# Designing a minibinder against ferrous iron transport protein A

## The starting design

Our target is ferrous iron transport protein A from Acidobacteriota, possibly just one domain of it, and our binder is an 86-residue miniprotein.

Target sequence: MLPRRRTKRLTLEDVALSREATVAEIDGGRRVRSHLNTLGIHVGDVIRVVERAPFRGPVLVEIHGTRVALGRGIARKVKVDTDALRPGRPA

Starting design: PKSNKELIEEIKKLIKELNKRYGVSYKVEDGKVKVIVTEKLPEELFMYMQGYLPYDKKSKSFIMDDETDKEMLIETVEFLKNELAQ

Every structure and binding outcome here is computed, not measured.

The binder's second helix lies across the target's strands and an adjoining loop. Binder M47 rests against target R67, Y48 covers target P58, L60 and A69, and Y52 meets target G71. Binder G51 hydrogen-bonds to G71, backbone to backbone, and Q50 to target H35, which binder P54 also touches.

Nearby, binder loop residues D65 and E67 form salt bridges with target R31, and D69 with target K77. From the binder's third helix, E71, M72 and E75 face the target helix spanning R72 to K77.

Each round mutates the running best, which at first is this starting design.

## Round 1: Q50P, Y52D and E75Y

In the Q50P/Y52D/E75Y mutant, predicted target binding is greatly diminished. The variant has no reliable placement, so we can reason only from the old contacts. Binder Q50 bonds to target H35 and touches L39, Y52 leans on target G71, and E75 engages target R76 and the backbone of R72 and G73. Proline can disrupt a helix, aspartate removes a ring, and tyrosine removes a charge, but these effects cannot be separated here.

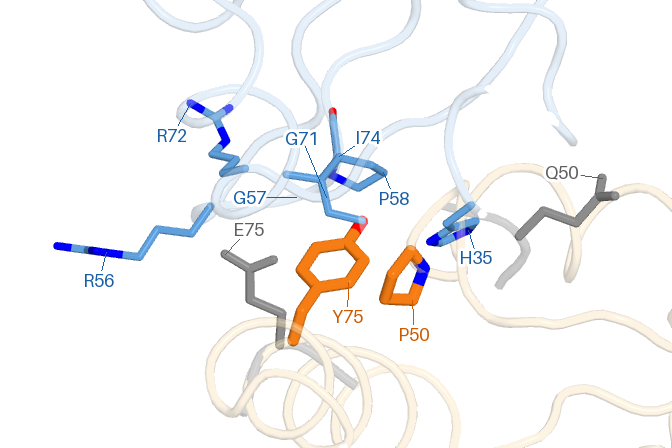
E75Y and Q50P laid onto the earlier pose near target H35, P58, G71 and R72, with old side chains gray, new ones orange and target residues blue. Throughout, dashed lines are the polar contacts of just the one model drawn; some don't hold up in repeat predictions, and the text doesn't count them.

## Round 2: E67N

E67N is predicted to make the binder looser than the running best. The loop glutamate forms a salt bridge with target R31, whereas the shorter, neutral asparagine only grazes it. Losing that attraction probably outweighs any relief from binder K32 no longer sitting near the like-charged R31. Binder Y48 also slips off target L60.

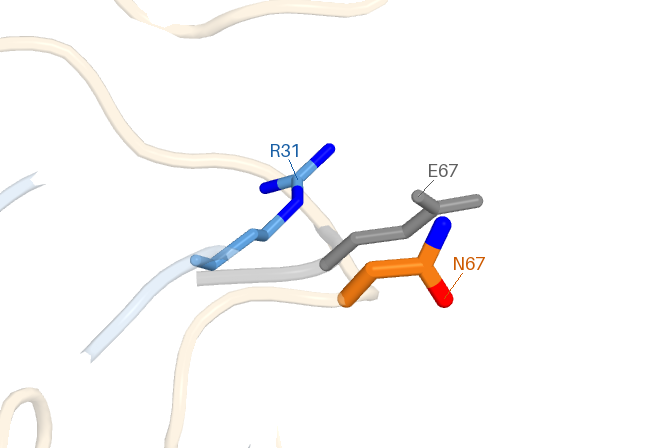
E67N beside target R31.

## Round 3: Y52L

The Y52L variant is a weaker predicted binder than the running best. The tyrosine, on the second helix, lies against target G71, while leucine makes only glancing contact with G71 and H35. Binder Y48 again leaves target L60. Glycine exposes its backbone, which a flat ring probably covers better than a branched side chain does.

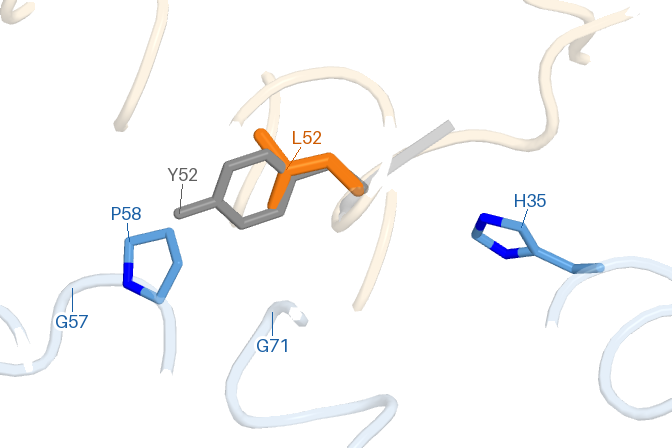
Y52L with target H35, G57, P58 and G71.

## Round 4: P54I

With P54I, predicted binding is essentially preserved. Isoleucine keeps the loop proline's contact with target H35 and adds target V32. Binder Y55, E71 and M72 gain contacts with target H35, R72 and G73, respectively, but E67 loses its bridge to target R31 and Y48 loses target L60. Gains and losses may cancel, and the running best stands.

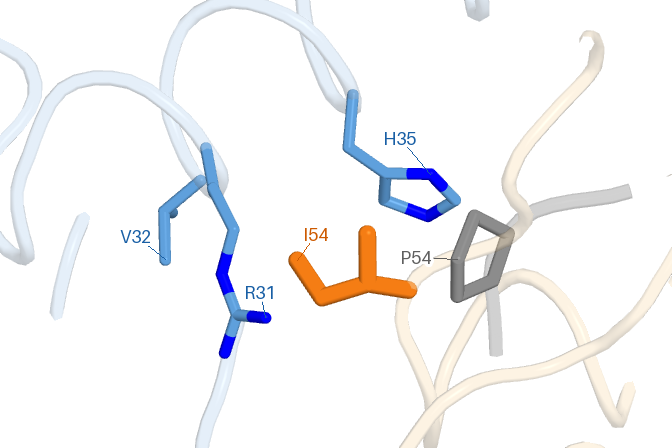
P54I with target R31, V32 and H35.

## Round 5: M72K

M72K is expected to make the binder far looser, and the complex can no longer be modelled with confidence. The methionine, on the third helix, nestles against target I74. Lysine is similarly long but charged, so it probably suits neither that nonpolar contact nor a target helix that already carries several positive charges.

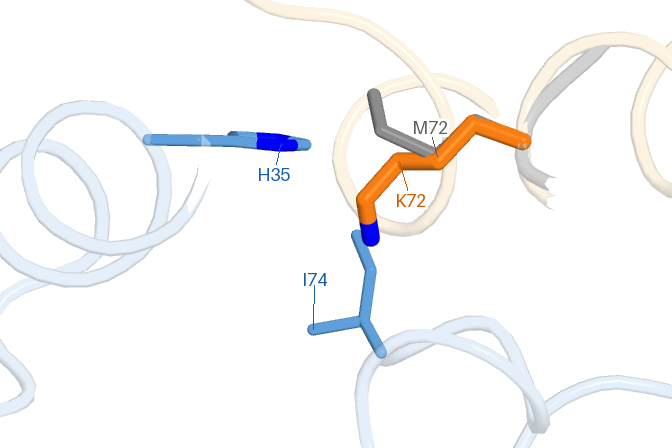
M72K laid onto the earlier pose, with target H35 and I74.

## Round 6: P54T

The P54T variant is a stronger predicted binder and becomes the running best. Where proline simply touches target H35, threonine hydrogen-bonds to it and reaches target T38. Since nonpolar isoleucine brings no gain here, the polar bond is a plausible cause.

The surroundings also shift. Binder M47 gains target L60, D69 gains target V32 and M72 gains target H35, while Y48 and Q50 let go of target A69 and L39, respectively.

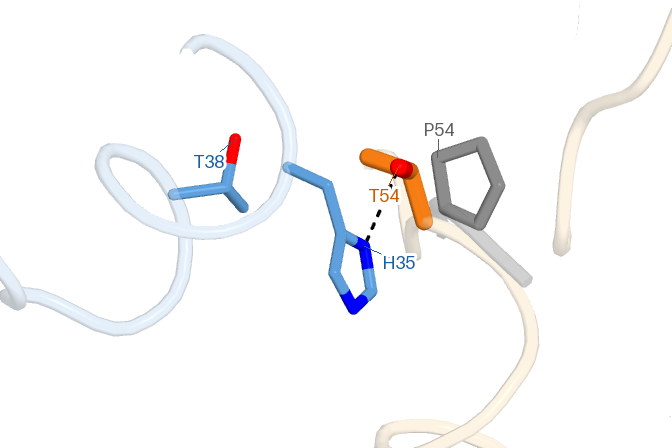
P54T with target H35 and T38.

## Round 7: M47I, L53M and D65S

Combining M47I, L53M and D65S sharply diminishes predicted binding. Binder M47 sits against target L60, but isoleucine only brushes L60 and A69. Loop position 53 skims target H35 with either side chain. Serine at 65 gives up the salt bridge to target R31, although binder E67 gains a backbone hydrogen bond with that arginine. Poorer packing and the lost charge could both contribute.

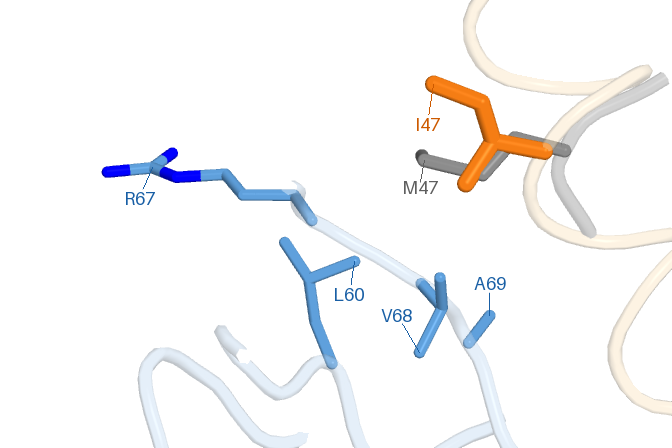
M47I with target L60, R67, V68 and A69.

## Round 8: V37I

V37I is predicted to leave the binder neither tighter nor looser. Neither side chain at this loop position keeps contact with the target, so an extra carbon has little obvious work to do. The mutation is not kept.

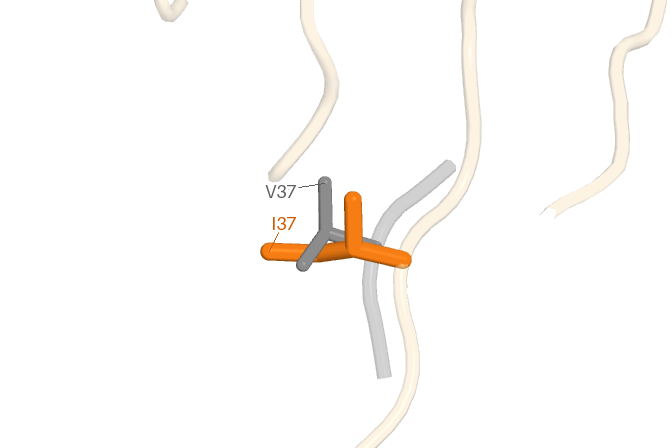
V37I, with no target residue close enough to draw.

## Round 9: M47L

The M47L variant binds more strongly in the prediction and is carried forward alongside P54T. Leucine retains the methionine's contact with target L60 and adds V68 and A69, suggesting a better fit to this nonpolar strand surface. Isoleucine, with the same atoms branched closer to the backbone, makes little contact in round 7. Shape seems to matter, though that variant carries other mutations too.

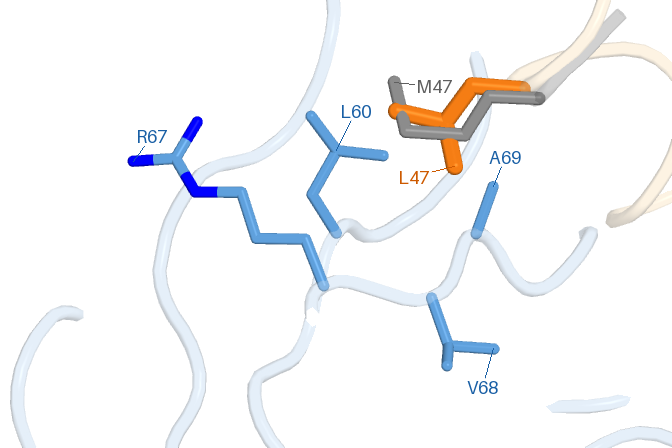
M47L with target L60, R67, V68 and A69.

## Round 10: Y52F, E67L and E75D

In the Y52F/E67L/E75D mutant, computed binding falls steeply. Phenylalanine keeps the tyrosine's contacts with target P58 and G71. Leucine touches target R31 but cannot form a salt bridge. The shorter aspartate bonds to the backbone of target G73 but misses R72. Binder E71 also loses its bridge to target K77, and Y48 loses target L60. The polar losses are reasonable suspects, but no mutation is isolated.

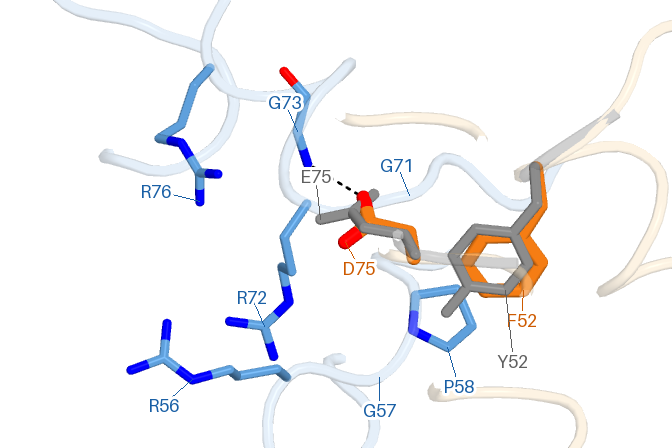
E75D and Y52F near target P58, G71, R72, G73 and R76.

## Round 11: L47F, T54P and I63V

Together, L47F, T54P and I63V are predicted to make the binder much looser. Phenylalanine keeps target L60, V68 and A69 and adds R67, while binder Y48 loses target A53. Restoring proline removes the hydrogen bond to target H35 and the contact with T38. Strand position 63 stays off the target. Undoing round 6 probably costs something, but we cannot tell what the other mutations add.

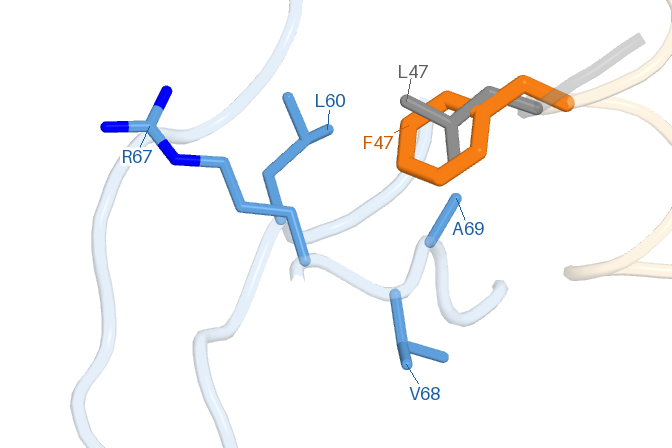
L47F with target L60, R67, V68 and A69.

## Round 12: E67W

The E67W variant is a weaker predicted binder than the running best. Tryptophan lies against target R31, replacing the salt bridge, and binder Y48 loses target L60. Aromatic rings can pair well with arginine, but this result and E67N together suggest that negative charge serves better here.

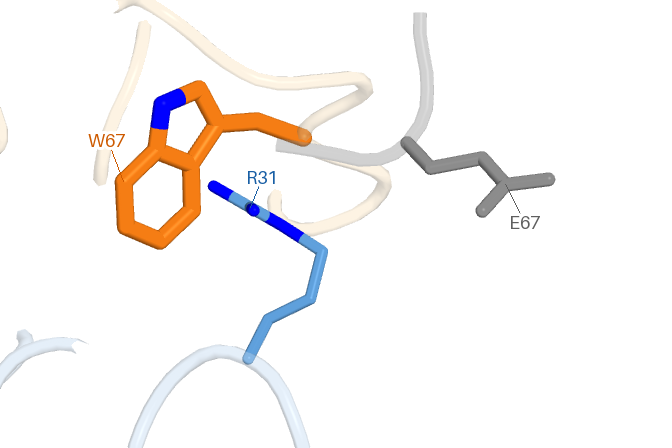
E67W beside target R31, with the old binder laid onto the new pose.

## Round 13: K34Y

With K34Y, predicted binding is about unchanged. This position on the binder's second strand makes no lasting target contact as lysine or tyrosine, which probably explains why so different a side chain is tolerated. The running best keeps its lysine.

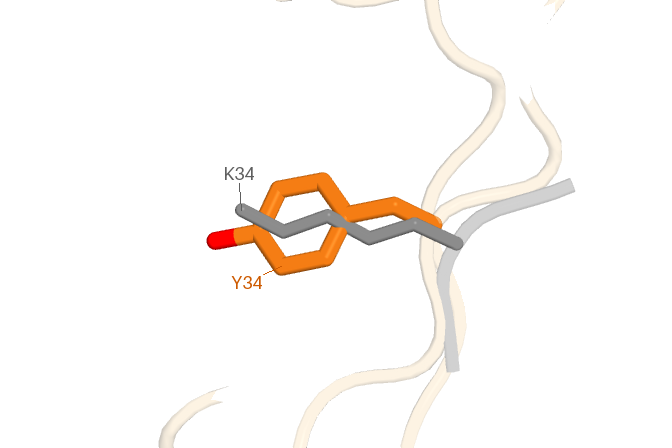
K34Y, with no target residue near enough to show.

## Round 14: D65E

D65E is expected to make the binder far looser. Glutamate still touches target R31, but the aspartate's salt bridge is gone, and so is binder Y48's contact with target L60. The charge is unchanged, so the extra carbon probably puts the carboxylate in the wrong place. Even a conservative mutation can upset a salt bridge's geometry.

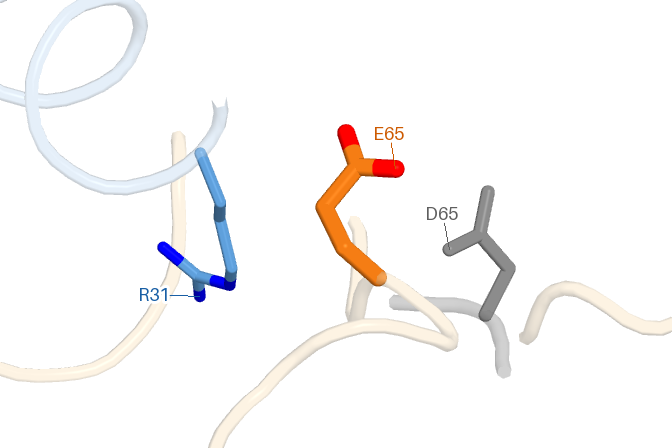
D65E beside target R31.

## Round 15: E75S

The E75S variant is a much weaker predicted binder. Glutamate reaches from the third helix to the backbone of target R72 and G73, whereas serine holds no contact. The first turn of a helix exposes backbone NH groups that welcome a carboxylate, and serine is probably too short to substitute.

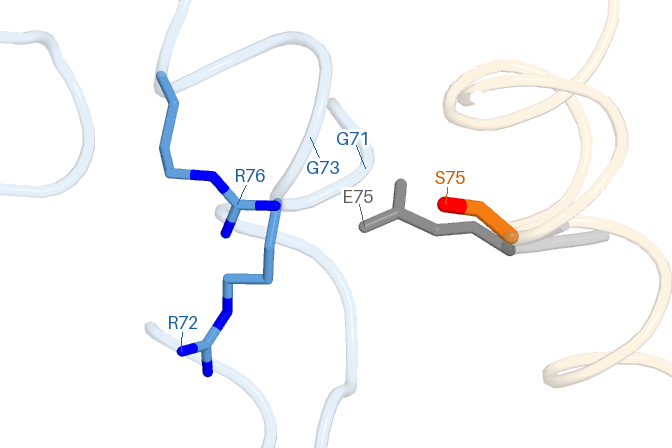
E75S with target G71, R72, G73 and R76.

## Round 16: E44K, F46L and S59T

In the E44K/F46L/S59T mutant, predicted binding is enhanced, and all three mutations join the running best. Binder positions 44 and 46 lie on the second helix and 59 in a loop. None keeps contact with the target before or after, so the contacts do not explain the gain, and no single mutation can take the credit.

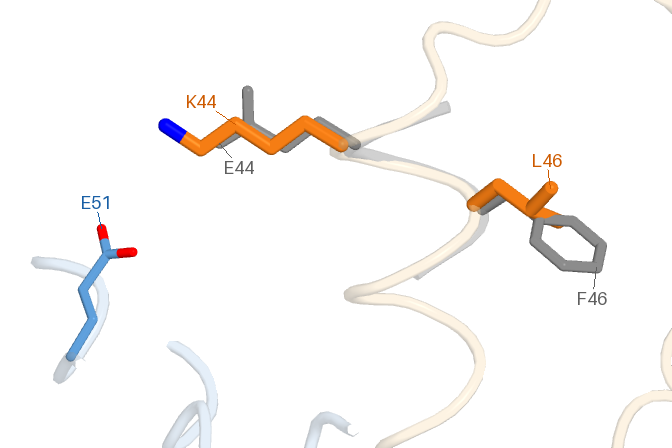
E44K and F46L, with target E51.

## Round 17: E75Y

E75Y is predicted to make the binder far looser, with no dependable placement on the target. The glutamate it replaces bonds to the backbone of target G73 and forms a salt bridge with R76. As both small serine and bulky tyrosine fare badly, a well-placed carboxylate seems to be what counts. E75Y may therefore have contributed in round 1, though that does not clear its partners.

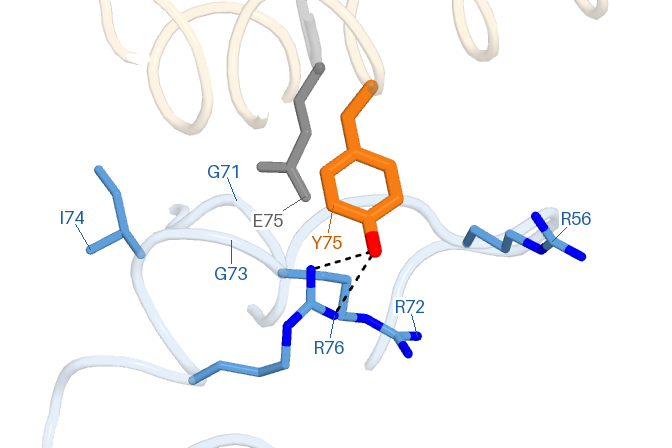
E75Y near target G71, R72, G73, I74 and R76.

## The final design

The overall best is the round 16 design, carrying E44K, F46L, M47L, P54T and S59T. Its predicted binding is far better than that of the start, and its interface is modelled with confidence.

Final design: PKSNKELIEEIKKLIKELNKRYGVSYKVEDGKVKVIVTEKLPEKLLLYMQGYLTYDKKTKSFIMDDETDKEMLIETVEFLKNELAQ

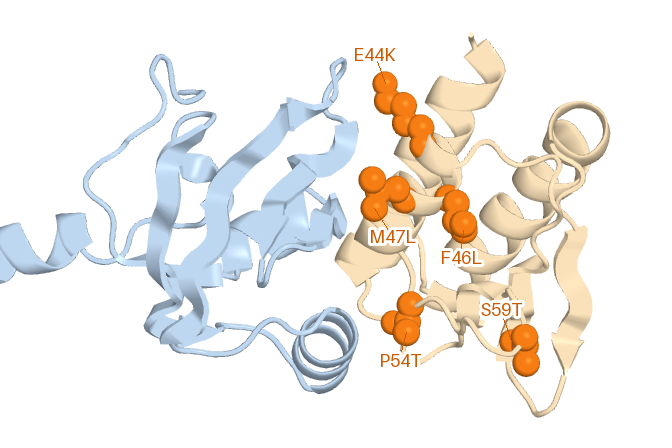
The final complex, with the target pale blue, the binder pale orange and side chains that differ from the start as orange spheres.

## What this target wants

The predictions favor well-fitted nonpolar side chains at three binder positions: leucine at 47 against target L60, V68 and A69, an aromatic ring at 52 over target P58 and G71, and methionine at 72 against target I74 and H35. At 54 they favor threonine, which can hydrogen-bond to target H35.

They also favor carefully placed acids: binder D65 at target R31, E67 at target R30 and R31, and E75 at target R76 and the G73 backbone. Binder Y48, Q50, G51, D69 and E71 complete the modelled interface, but none is tested alone.

The changes to avoid, according to the predictions, are removing the charge at binder 67 or 75, lengthening D65, replacing the ring at 52 with leucine, and putting a positive charge at 72.